Q: How does a small helical protein grip a site that mixes broad aromatic rings with charged side chains? Here the site belongs to peptide-methionine (S)-S-oxide reductase from Saccharomycetales, and the binder has 68 residues.

Target: MSQKRPTSLRFITSFPRFPKRSFFTMPVVSSLISSNIKKSPQDKVVTVAGGCFWGLEYIYKMHFKDRIVDTQVGFANGNLSNPTYKEVCQGLTYHAEVLQIAYNPEVISYKELIDFFFLVHDPTQDDGQGPDIGTQYRSAVFYLDEEEKEIAEQSLAETQKKWFPHHEIVTQVEKLTSYWDAEDYHQEYLIKNADGYHCPTHVLRTEPKAISV

Starting binder: QNNADIKRLFKNAKKISREDIRKLIEQGMSKDSFFAEAEENVDDPDEIIKLMSMFMKVRAEILEERRQ

Folding the sequences together gives this model.
Amino acid sequence: MSQKRPTSLRFITSFPRFPKRSFFTMPVVSSLISSNIKKSPQDKVVTVAGGCFWGLEYIYKMHFKDRIVDTQVGFANGNLSNPTYKEVCQGLTYHAEVLQIAYNPEVISYKELIDFFFLVHDPTQDDGQGPDIGTQYRSAVFYLDEEEKEIAEQSLAETQKKWFPHHEIVTQVEKLTSYWDAEDYHQEYLIKNADGYHCPTHVLRTEPKAISV
Amino acid sequence: QNNADIKRLFKNAKKISREDIRKLIEQGMSKDSFFAEAEENVDDPDEIIKLMSMFMKVRAEILEERRQ
């Protein structure tokens, strides 16, 4: 007697529940880009995690200005679709707070954006950034293809040697597998609220980290 | 205790003061817990951001005081 639908097959493959395929309707790597980020077809997107995304967005926009096209903040690489901020904060989704940066590769390179990333947060802190503790605040570069992976790994190695000779960089270099925009009021928060809090580690490093710090 | 205090404060979120937030932080309230409560209990996005900003400023003041 055939088990016309054994429970084990349900999880399966065919349906339902795994809803099915709603993820499958958006499985390509390029669909992992914010639908709200403003970009032309020629523009590319960088996804990075370096603590609270308010400070990270601010320092990129103020430093690069019109050399980058647009930014969005959100959540990446966790195991929950369309998460709320509360759900991410519980630490069980494994989402990281991230910044997406749209850029024109004729104007600025992926390498320059990643080199800057390592210098504007503490990449030696595990599962946190300054006073913000949890896996959602971890340091990570989420790449889209093999070329980006290689460039991110090169940037990490160069940064390790020059800027952090006494402390191990713990930044995860991972493939981007999921992304969700954070709520609209999180977008450009520090630009709209100049008196707002700035994370103490979101400052451009100008000298190598000293052995004692 | 901490949960009871924050839920009581959010019954009238517009009256939450910097001193209220200082007491919560001194009792161990995390950024994540406070932000989650603000998003859950406040409908106006401008008020949510105002509360979040106030929390972050007070936390920065406390951290600086402890560093002296």

A: It has to cover the rings while finding partners for the polar groups it buries. In the starting model, the binder's helix 3 lies by the target's Y85, K86 and Y137, while helix 4 runs past W54, Y185, Y189 and Y197. All structures and binding effects here are predictions from computer-built interfaces, with nothing measured.

Q: The starting design is the current lead. What happens when it takes the swaps E40Y and R59L?

A: Predicted affinity falls sharply. The binder's E40, in helix 3, forms a salt bridge with the target's K86, while its R59, in helix 4, pairs with D132 and rests against P131. Neutral replacements can make neither bridge, a plausible cause, though the candidate cannot be placed reliably enough to read new contacts.

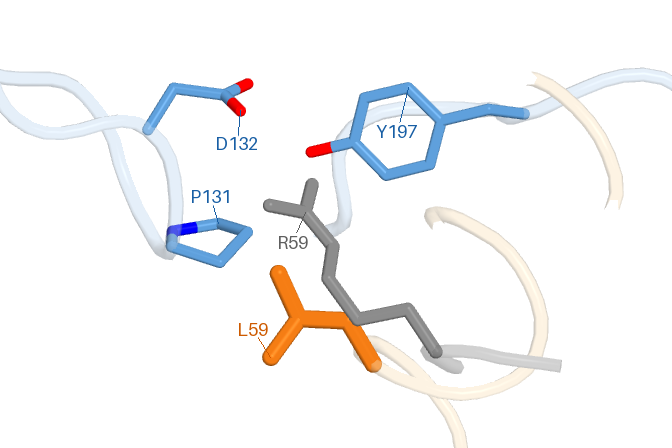
R59L is shown near the target's P131, D132 and Y197, with the old side chain gray, the new one orange and target residues blue. Here and below, any dashes link polar atoms that lie close in one sampled model; the text follows the consensus of the predictions, so the two can differ.

Q: How about K57R with L63D?

A: This candidate underperforms in silico. Both positions lie in helix 4, where K57 touches the target's D195 and L63 meets P131. Arginine keeps the positive charge, but aspartate offers little to a nonpolar proline ring. That may be the cost, although the new arrangement is uncertain.

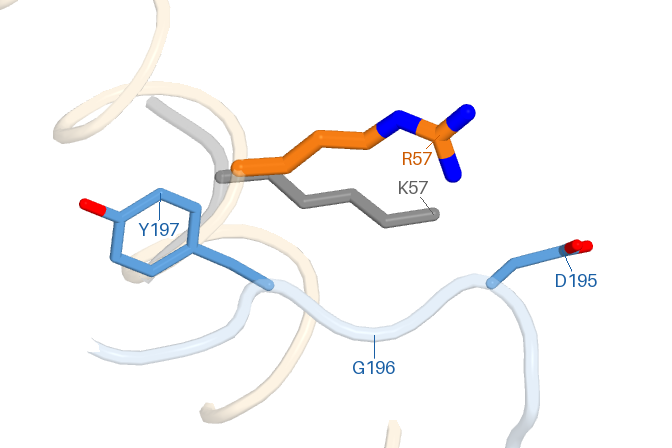
K57R appears beside the target's D195, G196 and Y197.

Q: And E39V together with E40K?

A: It is expected to be a much weaker binder. The binder's E39 lies against the target's Y85 and Y185 and hydrogen-bonds to Y185 and H186, despite sitting near the like-charged E183. Valine cannot make those bonds, and lysine at 40 would face the target's positive K86. No dependable pose emerges to show which matters more.

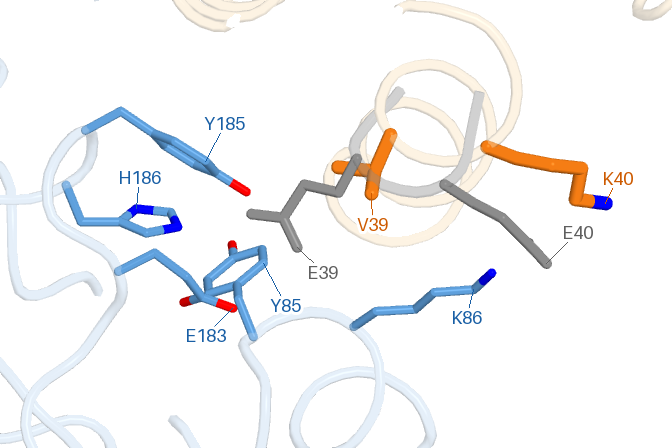
E39V and E40K are drawn with the target's Y85, K86, E183, Y185 and H186.

Q: What do S53M and R59Y do?

A: They lower predicted affinity. In helix 4, S53 hydrogen-bonds to the target's Y189, and methionine replaces its small hydroxyl with a long nonpolar chain. Tyrosine at 59 gives up the charge that pairs with D132. Either loss could contribute, and the candidate's own contacts are unresolved.

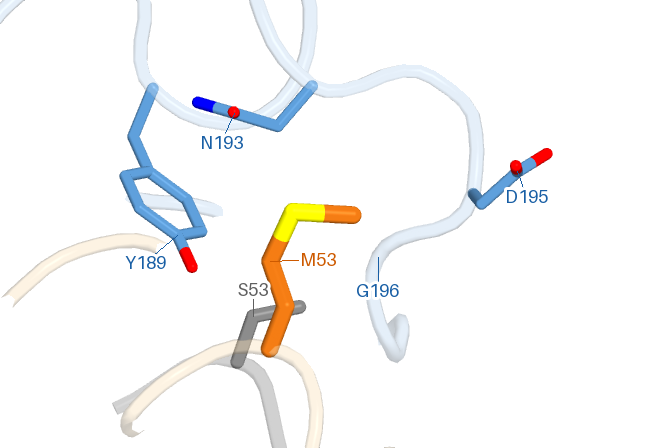
S53M is shown among the target's Y189, N193, D195 and G196.

Q: Suppose the swaps are D32Y and E39M.

A: The candidate underperforms badly in silico. The binder's D32, in helix 3, touches the target's C89 and Y137 and hydrogen-bonds to Q136 and Y137. A bulky ring may not fit there, and methionine lacks the polar tip of E39. Both explanations are inferences, since the docking is unclear.

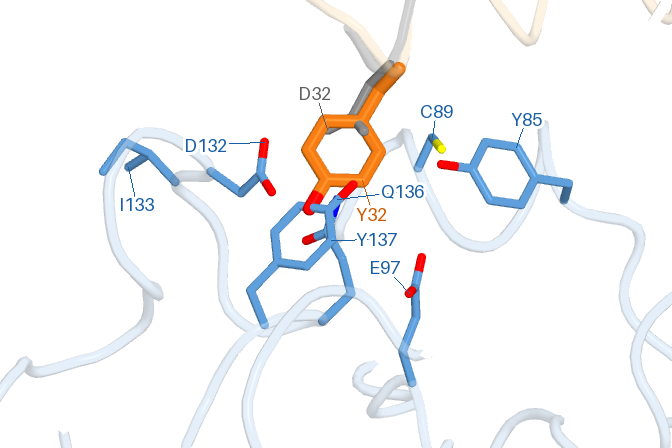
D32Y is overlaid on the starting pose near the target's C89, Q136 and Y137.

Q: Where does E40L with K57P leave things?

A: Predicted affinity drops a long way. Leucine cannot form a salt bridge with the target's K86. Proline removes the lysine that reaches D195 and, lacking a backbone NH, probably disturbs helix 4. The model offers no trustworthy placement for this candidate.

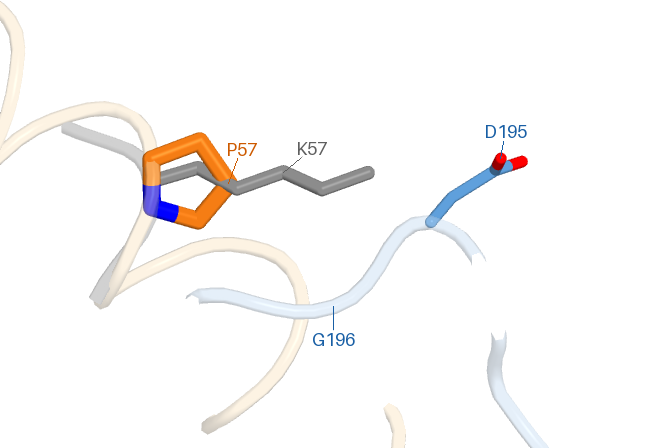
K57P is laid onto the starting pose beside the target's D195 and G196.

Q: What about E40A and M52P?

A: A weaker binder is expected. The binder's M52 nestles against the target's W54, Y185 and H186, aromatic surfaces that suit a flexible nonpolar chain. Proline shortens that reach and may kink helix 4, while alanine forfeits the bridge to K86. What replaces these contacts is unknown.

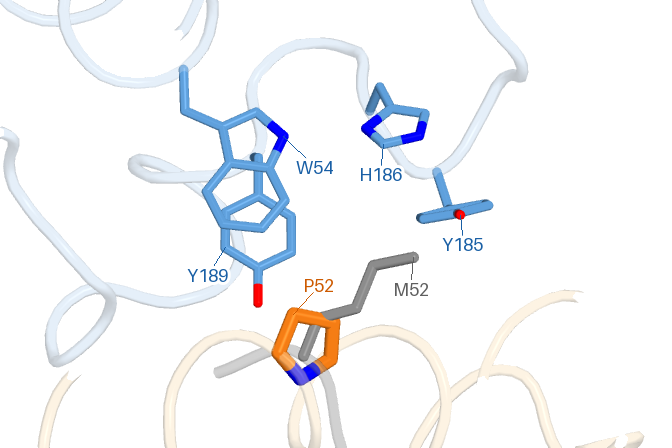
M52P is drawn with the target's W54, Y185, H186 and Y189.

Q: How does D32E fare alongside M56F?

A: It underperforms by a wide margin in silico. Glutamate keeps the charge at 32 but extends it by a carbon, which could upset the hydrogen bonds to the target's Q136 and Y137. In helix 4, M56 leans on the target's Y197, where a rigid ring may fit less easily. With no settled pose, neither swap can be singled out.

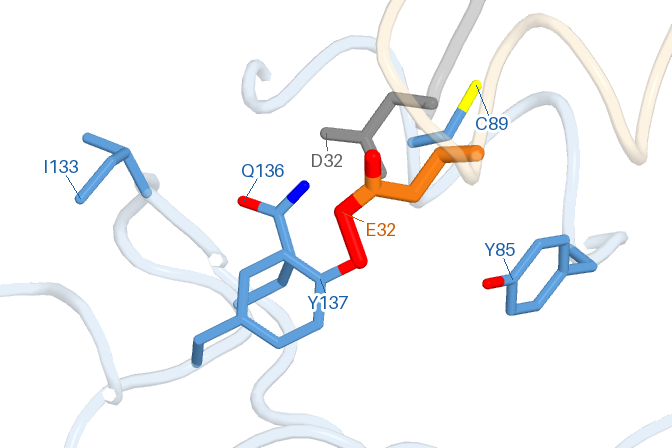
D32E appears near the target's Y85, C89, Q136 and Y137.

Q: What comes of A36Y with E39Q?

A: Predicted affinity falls steeply. The binder's small A36, in helix 3, sits against the target's K86, so tyrosine could crowd that spot. Glutamine keeps the length of E39 but loses its charge and changes how it hydrogen-bonds. The candidate's position is too uncertain to confirm either idea.

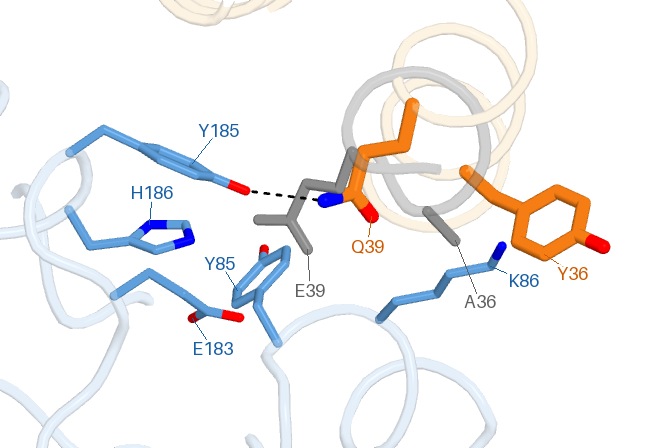
A36Y and E39Q are shown with the target's Y85, K86, E183, Y185 and H186.

Q: And if E39Q is paired with A60S?

A: That candidate is also expected to be a far weaker binder, again without a credible pose. Serine adds a hydroxyl where A60, in helix 4, meets the target's Y197 ring. E39Q is common to this drop and the previous one, which suggests the acid matters, but it never appears alone.

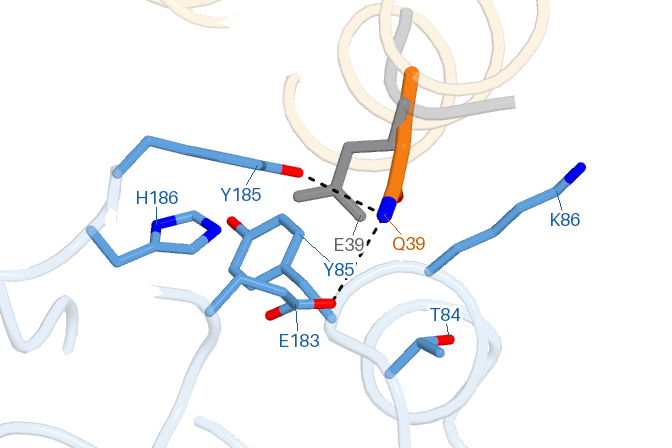
E39Q is drawn near the target's Y85, K86, Y185 and H186.

Q: What is the result of E39D and D46E?

A: Predicted affinity rises greatly, and this becomes the current lead. The binder shifts its pose. The shorter acid at 39 gives up the target's Y85, Y185 and H186, leaves the like-charged E183, and forms a salt bridge with K86. In helix 4, D46 has no steady contact, whereas the longer E46 reaches the target's Y185.

Elsewhere, the binder's F35 gains contact with K86 and C89, and its I49 with W54. Its K31 loses a salt bridge to D132, and its D32 lets go of C89 and Q136. Better charge pairing and ring coverage may outweigh those losses, but the credit belongs to the two swaps together.

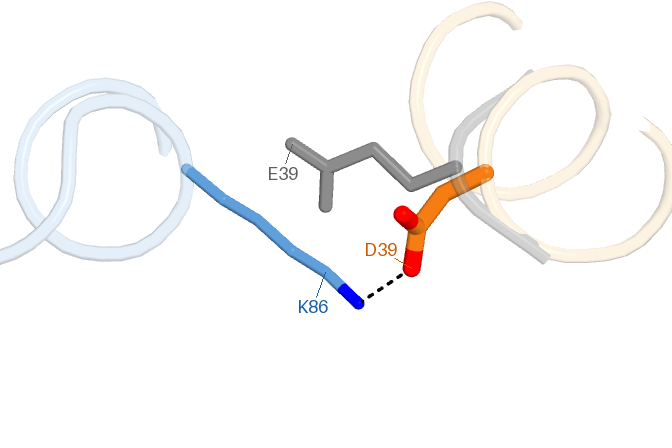
E39D is shown beside the target's K86, with the old binder laid onto the new pose.

Q: With those swaps kept, what do K31Y and M56N do?

A: The candidate underperforms heavily in silico. In the current lead, K31 of helix 3 touches the target's C89 and hydrogen-bonds to Y137, while M56 lies against W54 and Y197. Tyrosine trades a flexible amine for a stiff ring, and asparagine may be too short to cover the aromatics. The new contacts cannot be established.

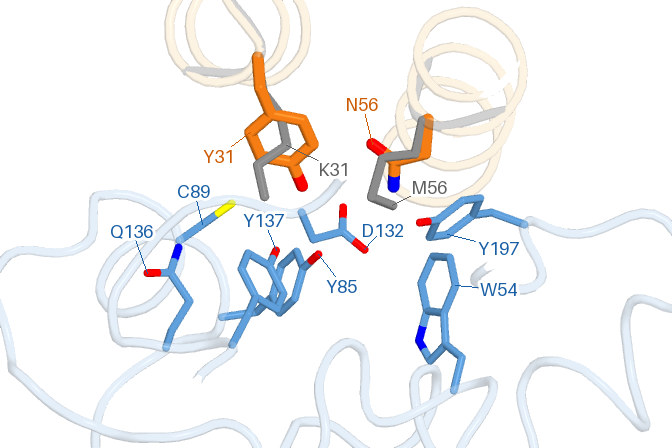
K31Y and M56N are overlaid on the earlier pose near the target's W54, C89, Y137 and Y197.

Q: How do F35Y and L63W compare with the current lead?

A: This candidate outperforms it in silico and takes its place. Leucine at 63 touches only the target's P131, but tryptophan spreads across G130, P131 and P200, and flat rings generally sit well against proline. Tyrosine at 35, in helix 3, keeps Y85 and K86 while losing C89. The binder's K31 also gains a hydrogen bond to Y85, and its A60 reaches P200. Wider loop coverage is a likely reason, though neither swap is isolated.

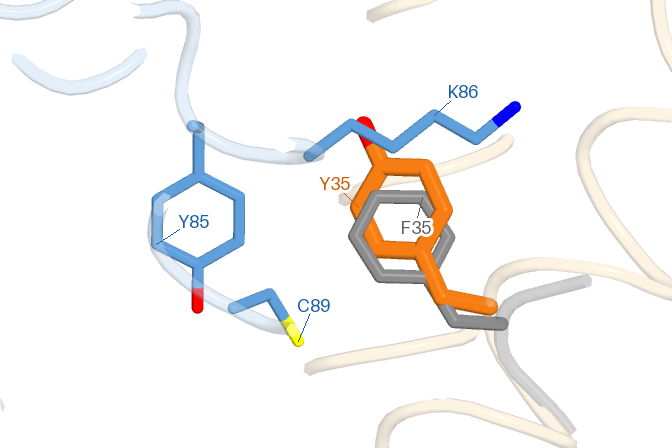
F35Y appears with the target's Y85, K86 and C89.

Q: Building on that, what about I49L and K50A?

A: Predicted affinity is essentially unchanged, so the current lead stays. In helix 4, leucine meets the same target residues as isoleucine: W54, Y85, Y185, H186 and Y189. K50 only grazes Y189 and N193, and alanine still brushes Y189, so little seems at stake there. The binder's E46 loses touch with Y185 at no evident net cost.

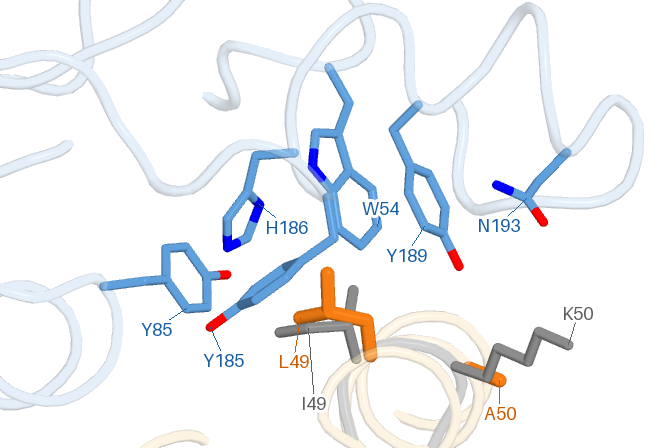
I49L and K50A are drawn with the target's W54, Y85, Y185, H186, Y189 and N193.

Q: And I49L combined with E40D?

A: It performs about the same in silico and is not kept. Leucine again fills the aromatic pocket, though the binder's S53 no longer rests against the target's Y189. Neither acid at 40 has a steady target contact. In the shifted pose D39 pairs with K86, which probably explains why position 40 now tolerates this change.

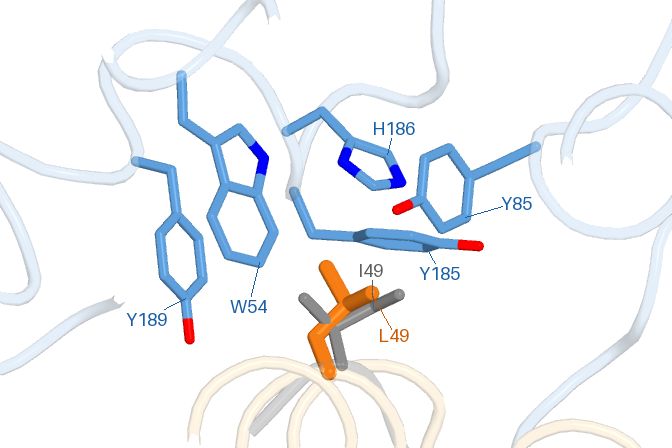
I49L is shown among the target's W54, Y85, Y185, H186 and Y189.

Q: What happens with I25L and M56K?

A: Predicted affinity holds roughly level, leaving the current lead in place. Position 25, in helix 2, makes no lasting target contact with either residue. Lysine at 56 loses the target's W54 but keeps Y197 and hydrogen-bonds to Y85 and Y137. The binder's K31 gives up its bonds to those same tyrosines and bonds to the C89 backbone instead. Its Y35 gains C89, its E64 gains P200, and its D32 leaves Q90. The exchanges appear to balance out.

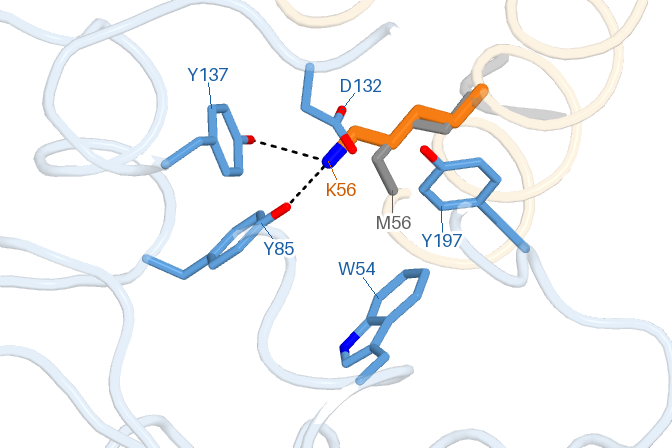
M56K appears near the target's W54, Y85, D132, Y137 and Y197.

Q: Which design comes out best overall?

A: The one carrying F35Y, E39D, D46E and L63W. It is expected to be a much stronger binder than the start, and its interface is modelled with confidence.

Final binder: QNNADIKRLFKNAKKISREDIRKLIEQGMSKDSFYAEADENVDDPEEIIKLMSMFMKVRAEIWEERRQ

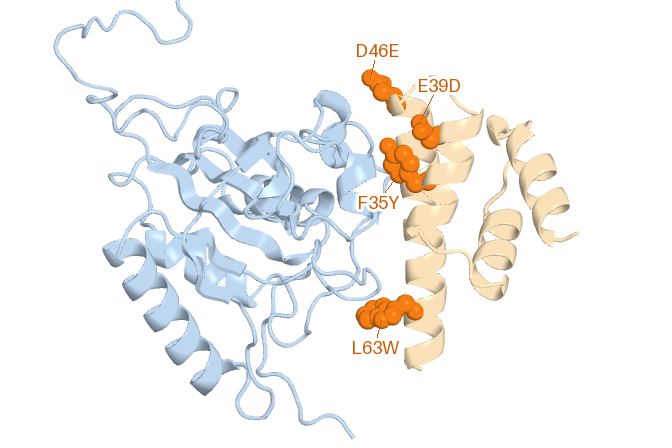
The final complex shows the target in pale blue and the binder in pale orange, with side chains that differ from the start as orange spheres.

Q: So what does this target want from a binder?

A: On the binder's helix 3, the predictions favor a short acid at 39 to pair with the target's K86, an aromatic at 35 against Y85 and K86, and lysine at 31 to bond with Y85 and Y137.

On helix 4, they favor glutamate at 46 beside the target's Y185, and isoleucine or leucine at 49 in the pocket around W54. Position 56 seems to suit a long, flexible chain against Y197, either methionine or lysine. The best design keeps S53 and K57 bonded to the target's loop backbone, R59 paired with D132, and a small A60 by Y197 and P200, while a broad ring at 63 covers G130, P131 and P200.

They disfavor proline within helix 4, neutral residues at 39 or 59, bulky rings at 31, 32 or 36, aspartate at 63, and phenylalanine or asparagine at 56. Each of those comes with a second swap, so these cautions are provisional.